Side-chain replacements in a minibinder against a TerB family protein

The target was a TerB family tellurite resistance protein from a Flavobacteriales bacterium: MVEAYEYTDGELRKCGDAIVWTTIYAAVHNDGVIDESEKAEAIKQTHVRSFSTEAYLMPIYKHLDANFESLFDAYSSTLTGTLEEKEELIQAKISEALEILTQIGPLFTERFSKDIADLYNRVFHADSSLFQIFMLPVLTAHLNKFGKKD

The starting design was a 69-residue minibinder: MSKEELLNLAALLRVQIMNLEEMLYNAQRKGGGPEIRERIRRLRRDIAKYKGYLIEVLEEIRKKEEAEN

Predicted starting complex, target first:
């Protein structure tokens, strides 16, 4: 089945922000300084996905493709402080952006979350799961609403 | 919670379980040192917990679907 979803400009921005901040997190994780090889990989992955990812997600990557590096630089320039302080800010930005997932719907939630996790692993070259770091607060909030504690 | 909210929670739970199962698979390939064994134990516990939550969420969805008919 071909799925068509027309993202609003706000939805594209929120989804794009989640992607940009995720790649920034990957690029600073060692010492709080942007790793240029990981930034270059993020640019490459975003560009490739603008024409090679599934049609449902492709508009998000097309939205980013023209502006990814400038957004990456602008957002990363706001980071100050220790590595821990930078990571806390980035996690907050990603969690804020990812609240859009449940507004779009469960199919989007599943596909986009998997895509972001894969993107993080490709940029960082690690086996850690993005969901544990960034998505857990979103999951926990929904579990609390259901009546369960994480 | 509405049916739509429950469906979204189920999707979040499925992704969390999948990520934990991938981590478990990777940990099992690294061998049996005490640190790896402890990580495996924690992963199994967390997977069981979230699978339990998913079962409960799916049952609530089923109840709402029955009420619609």
């Amino acid at each position: 089945m071909v799925e068509a979803y027309e993202y609003t400009d706000g939805e594209l921005r929120k989804c794009g922000d989640a992607i940009v901040w995720t790649t920034i997190y990957a690029a600073v994780h060692n010492d709080g300084v942007i790793d240029e090889s990981e930034k270059a990989e993020a640019i490459k992955q975003t560009h490739v996905r603008s024409f090679s990812t599934e049609a449902y997600l492709m508009p998000i990557y097309k939205h980013l493709d023209a502006n990814f590096e400038s957004l990456f630089d602008a957002y990363s320039s706001t980071l100050t402080g220790t590595l821990e302080e930078k990571e806390e800010l980035i996690q907050a930005k990603i969690s804020e952006a990812l609240e859009i997932l449940t507004q779009i719907g469960p199919l989007f939630t599943e596909r986009f979350s998997k895509d972001i996790a894969d993107l993080y692993n490709r940029v960082f070259h690690a086996d850690s799961s993005l969901f544990q770091i960034f998505m857990l607060p979103v999951l926990t909030a929904h579990l609390n609403k259901f009546g369960k504690k994480d | 919670m509405s049916k739509e909210e429950l469906l979204n929670l189920a999707a979040l739970l499925r992704v969390q379980i999948m990520n934990l199962e991938e981590m478990l698979y990777n940990a099992q390939r690294k061998g049996g040192g005490p640190e790896i064994r402890e990580r495996i134990r924690r992963l199994r516990r967390d997977i069981a917990k979230y699978k339990g939550y998913l079962i409960e969420v799916l049952e609530e969805i089923r109840k709402k679907e029955e009420a619609e008919n």

The site was largely helical. The binder's first helix ran past target Pro106, Glu110 and Phe131 and along a hydrophobic patch formed by Leu139, Leu143 and Phe146. Its second helix met the same patch and the charged target residues Lys148 and Asp150. All structures and effects described here are unverified predictions from a model, not measurements.

Each round was compared with the reference, the best design up to that point. Round 1 tried L7F, which weakened the predicted interaction with the target. Binder Leu7, in the first helix, had rested against target Pro106. A rigid aromatic ring may have fitted there less easily, but the variant could not be placed reliably, so its contacts were unknown.

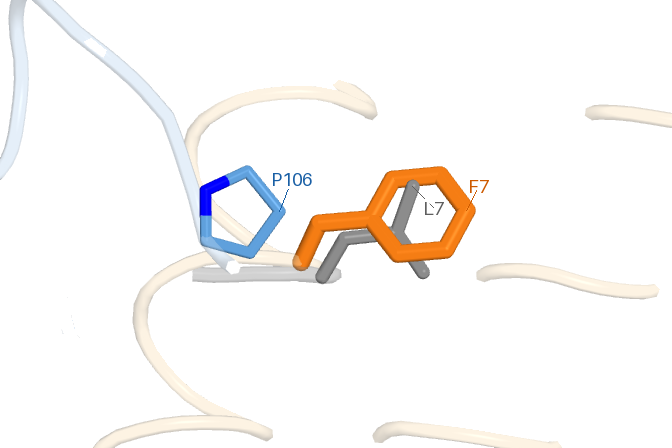
L7F beside target Pro106, with the old side chain in gray, the new one in orange and the target in blue. These views use one predicted model apiece and draw its polar contacts as dashes; the description keeps to bonds found in a majority of the models.

When introduced in round 2, M1W impaired modelled binding. Binder Met1, in the loop at the chain's start, had touched target Lys145 and Phe146. No dependable structure emerged, though flexible methionine plausibly followed that surface better than bulky tryptophan.

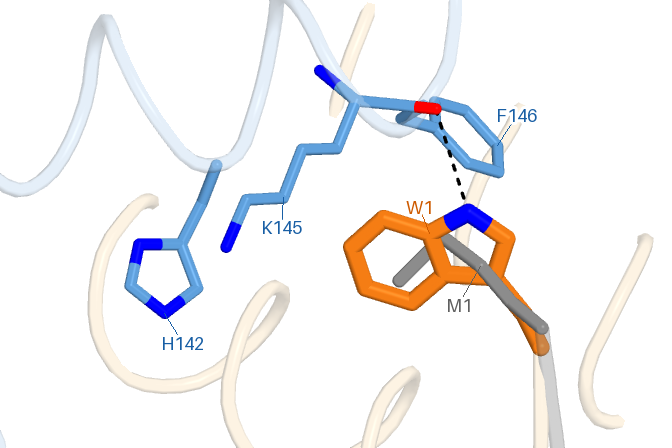
M1W near target His142, Lys145 and Phe146.

With E56K and V57I in round 3, predicted affinity fell. Both second-helix residues had contacted target Phe146, and binder Glu56 had formed a salt bridge with target Lys148. Reversing the charge could have turned attraction into repulsion, but the new geometry was uncertain and neither replacement was tested alone.

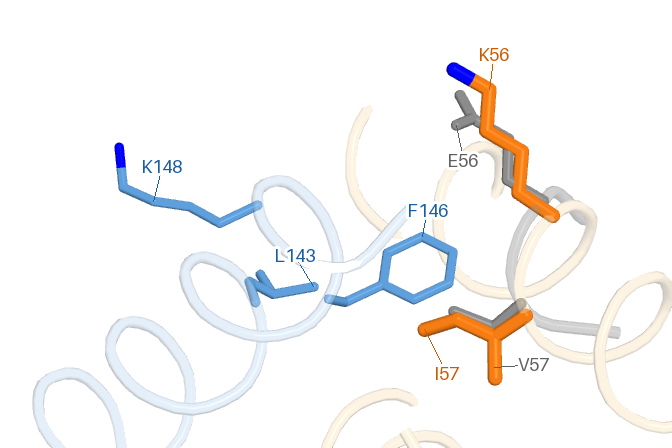
E56K and V57I with target Leu143, Phe146 and Lys148.

Round 4 indicated that if A11N and L12V were made, binding would probably be compromised. In the binder's first helix, Ala11 had sat against target Pro106 and Thr109, and Leu12 against target Val138, Leu139 and His142. Asparagine added polar bulk and valine shortened a hydrophobic side chain. Either might have spoiled the fit, which remained unresolved.

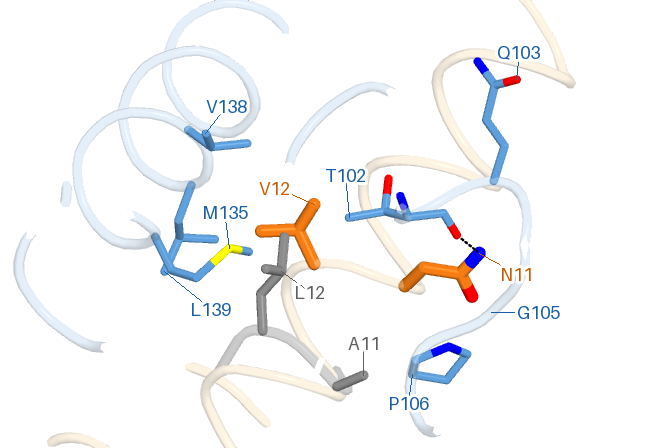
A11N and L12V among target residues including Pro106, Val138 and Leu139.

Following R14G in round 5, the complex was predicted to be less stable. Binder Arg14 had formed a salt bridge with target Glu110. The variant's placement was unclear, but glycine cannot supply that charge and may also have loosened the first helix.

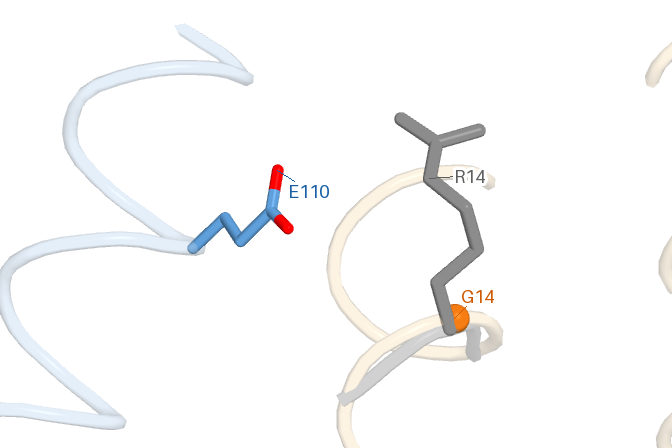
R14G opposite target Glu110.

Round 6 paired E5A with Y50R, which seemed to hurt modelled binding badly. Binder Glu5 had made a salt bridge with target Lys145, while binder Tyr50, in the second helix, had touched target Leu139 and hydrogen-bonded to Asp150. Losing a charge pair and bringing a charge near leucine were both possible costs, with no trustworthy structure to distinguish them.

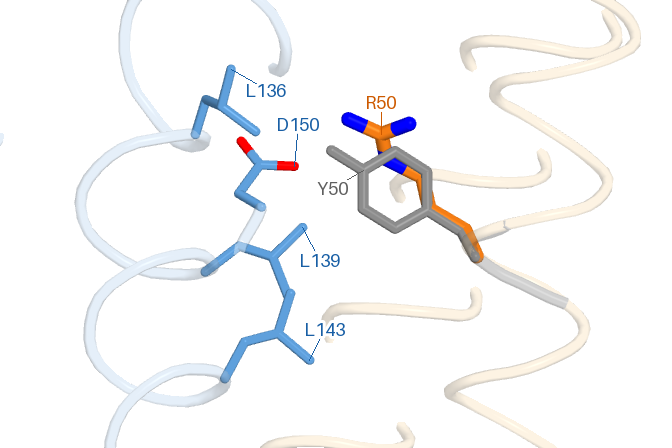
Y50R laid onto the earlier design's pose, with target Leu136, Leu139, Leu143 and Asp150.

The thing to know about A11G, in round 7, was that it weakened the predicted interaction. It removed the binder methyl group that had met target Pro106 and Thr109. The new contacts were undetermined, but together with round 4 this suggested that alanine, small and helix-favoring, suited the position.

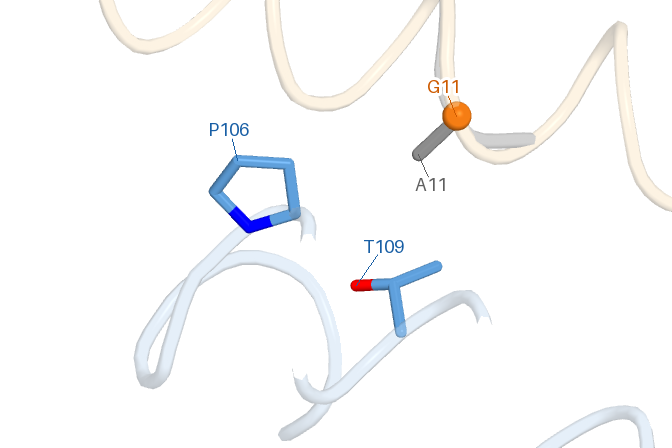
A11G overlaid on the earlier design's pose, beside target Pro106 and Thr109.

Introduced together in round 8, N8F and K49R impaired computed binding. Binder Asn8, in the first helix, had hydrogen-bonded to the backbone of target Thr102, and binder Lys49, in the second, had paired with target Asp150. Phenylalanine cannot make that hydrogen bond, whereas arginine keeps the charge, but this poorly defined complex singled out neither replacement.

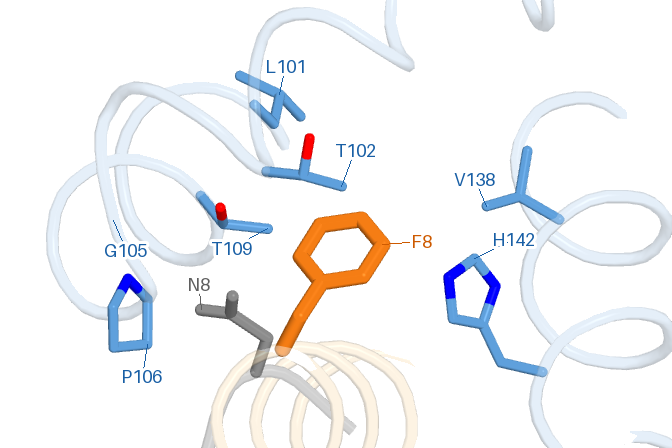
N8F among target residues including Thr102, Gly105 and Thr109.

With Q16T in round 9, predicted affinity rose sharply. Binder Gln16, in the first helix, had contacted target Phe131 and Leu139 and hydrogen-bonded to Gln132. Threonine kept that bond and the Leu139 contact, and lay against Gln132 instead of Phe131. Elsewhere, binder Asn19 gained a hydrogen bond to target Gln132, binder Ala11 reached target Glu110, and binder Asn8 stopped packing against target Thr102. A less flexible side chain may have held the polar contact at lower cost. This design replaced the starting one as the reference.

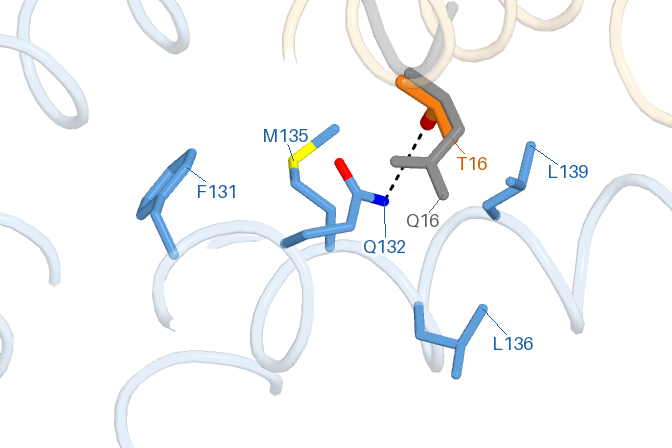
Q16T with target Phe131, Gln132, Met135, Leu136 and Leu139.

If N8G were added, round 10 predicted, binding would be severely compromised. In the new reference, binder Asn8 had rested on target Gly105. Removing the side chain probably sacrificed that contact and some helix stability, though the model settled on no clear arrangement.

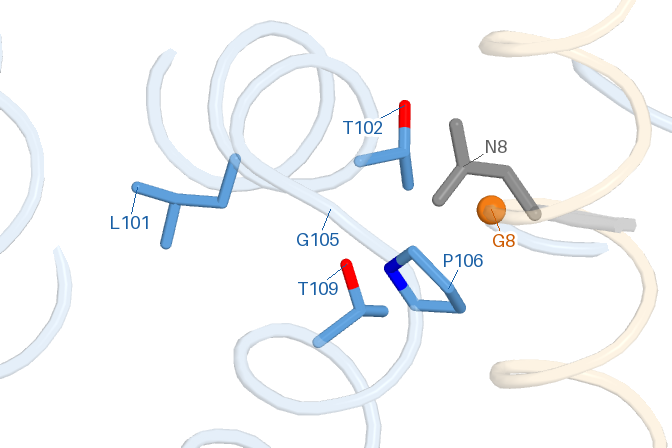
N8G near target Thr102, Gly105, Pro106 and Thr109.

Following E5Y and E56W in round 11, the modelled complex was far less stable. The two binder glutamates had formed salt bridges with target Lys145 and Lys148, respectively. Where the neutral rings went was uncertain, but as in rounds 3 and 6, the result was consistent with those lysines preferring acidic partners.

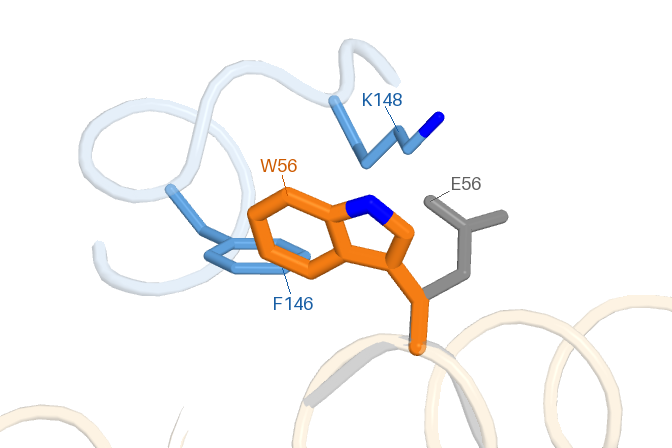
E56W superimposed on the earlier design's pose, with target Phe146 and Lys148.

Round 12 combined A11G and L13V, which appeared to hurt predicted binding greatly. Binder Ala11 had touched target Pro106, Thr109 and Glu110, and binder Leu13 had touched target Leu139. Both replacements trimmed side chains and were less favorable to a helix. A11G had already fared worse alone, but valine's share was unknown, as were the new contacts.

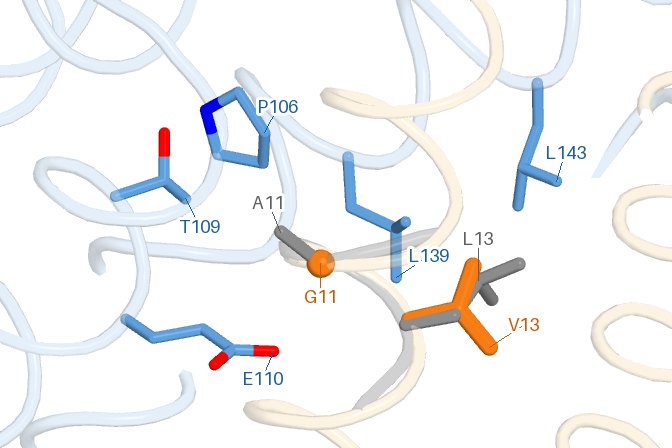
A11G and L13V laid onto the earlier design's pose, near target Pro106, Thr109, Glu110 and Leu139.

The main point about L9W, in round 13, was that it greatly weakened the computed interaction. Binder Leu9, in the first helix, had nestled among target His142, Leu143 and Phe146. Tryptophan was probably too large for that space, although no reliable structure confirmed a clash.

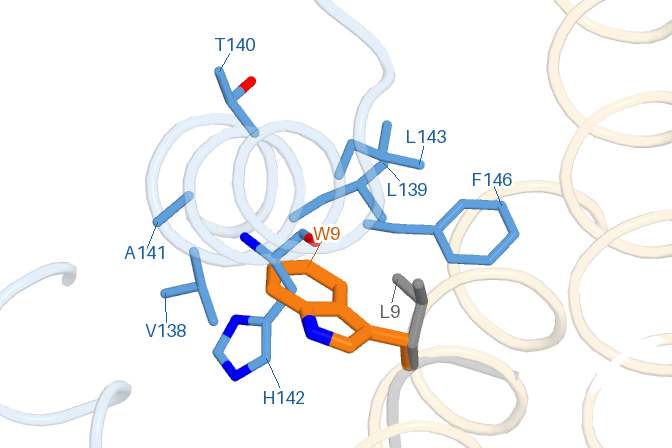
L9W overlaid on the earlier design's pose, among target residues including His142, Leu143 and Phe146.

When introduced in round 14, N19W severely impaired predicted binding. Binder Asn19, in the first helix, had hydrogen-bonded to target Gln132. Exchanging a small amide for a large ring may have broken that bond or crowded the surface, but the variant's position remained in doubt.

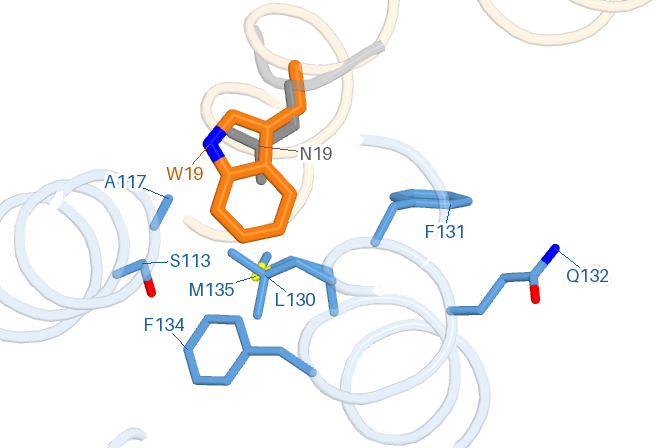
N19W near target Ser113, Ala117, Phe131 and Gln132.

With N8T and T16Y in round 15, predicted affinity rose. Binder Thr8 met target Thr102 and Thr109, where asparagine had met Gly105. Binder Tyr16 kept threonine's hydrogen bond to target Gln132 and its packing against Gln132 and Leu139, and extended to Met135 and Leu136. Binder Glu4 gained contact with target Pro106, and binder Val15 with target Lys114 and Phe131. In exchange, binder Ala11 left target Pro106, and binder Asn19 and Tyr50 lost their hydrogen bonds to target Gln132 and Asp150, respectively. Broader packing may have outweighed those losses, though neither replacement could take the credit alone. Both were carried into the new reference.

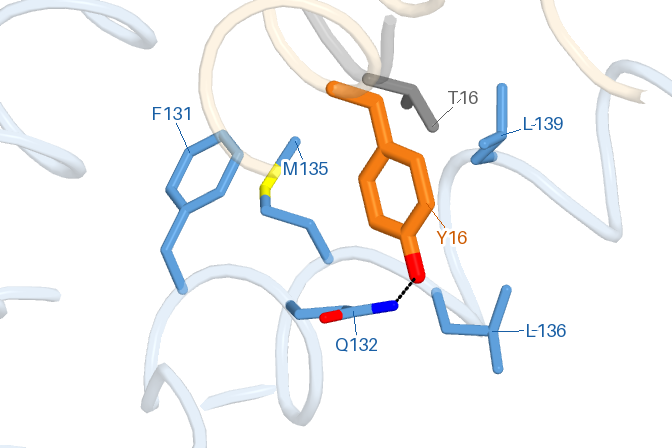
T16Y with target Phe131, Gln132, Met135, Leu136 and Leu139.

Round 16 predicted that if Y16I were made, binding would be compromised. Binder Ile16 retained only target Leu139, giving up the Gln132 hydrogen bond and the packing against Gln132, Met135 and Leu136. Binder Ala11 also lost target Thr109, and binder Tyr50 lost target Leu143. Hydrophobicity alone apparently could not substitute for tyrosine's reach and polar group.

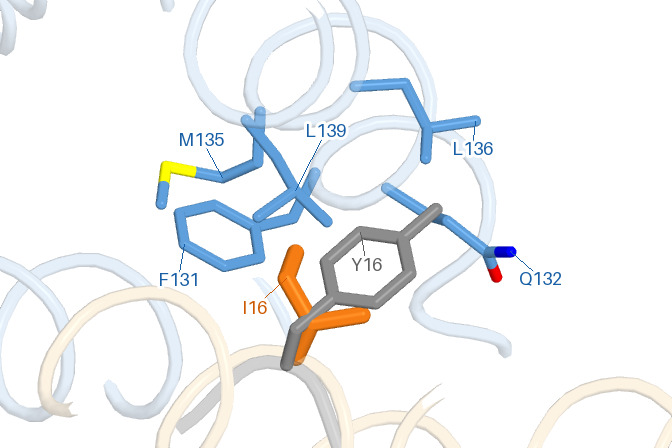
Y16I beside target Gln132, Met135, Leu136 and Leu139.

Following L9W and Y16T in round 17, the computed complex was far less stable, and its geometry was unclear. Binder Leu9 had fitted against target His142, Leu143 and Phe146, while binder Tyr16 had spanned target Gln132, Met135, Leu136 and Leu139. L9W had been very costly alone and might have sufficed here, so the round said little about threonine versus tyrosine.

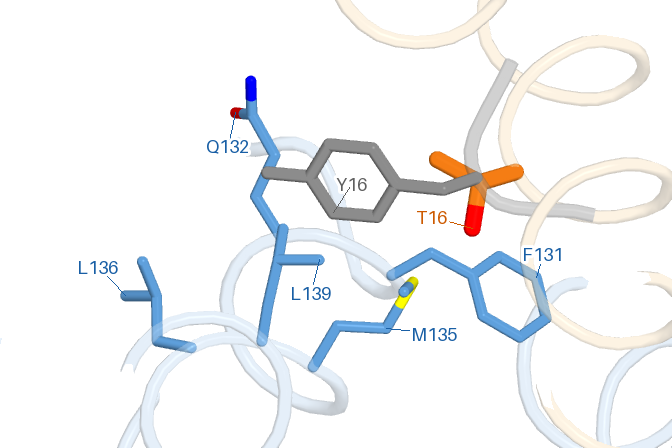
Y16T near target Gln132, Met135, Leu136 and Leu139.

The best design overall came from round 15 and differed from the start by N8T and Q16Y. It had a confidently modelled interface and was predicted to be far better than the starting design.

Its sequence was: MSKEELLTLAALLRVYIMNLEEMLYNAQRKGGGPEIRERIRRLRRDIAKYKGYLIEVLEEIRKKEEAEN

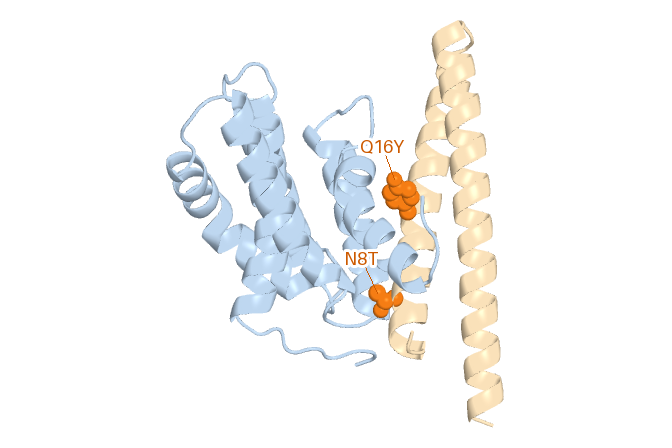
The whole final complex, with the target in pale blue, the binder in pale orange and the side chains that differ from the start as orange spheres.

Against this target, the predictions favored a hydrophobic core, with binder Leu9, Leu12, Leu13, Tyr50 and Tyr53 covering the surface around target Leu139 and Leu143, and binder Leu6 and Val57 against target Phe146. Around it they favored complementary charges, with binder Glu5, Arg14, Lys49 and Glu56 facing target Lys145, Glu110, Asp150 and Lys148, respectively, although only Arg14 was tested alone. Binder position 16 did best with a fairly rigid side chain able to hydrogen-bond to target Gln132 while touching Leu139, either threonine or, in the best design, tyrosine alongside binder Thr8. Alanine suited binder position 11. The predictions argued against glycine in the first helix, against removing the salt bridges, and against large aromatic replacements at binder positions 1, 7, 9 and 19.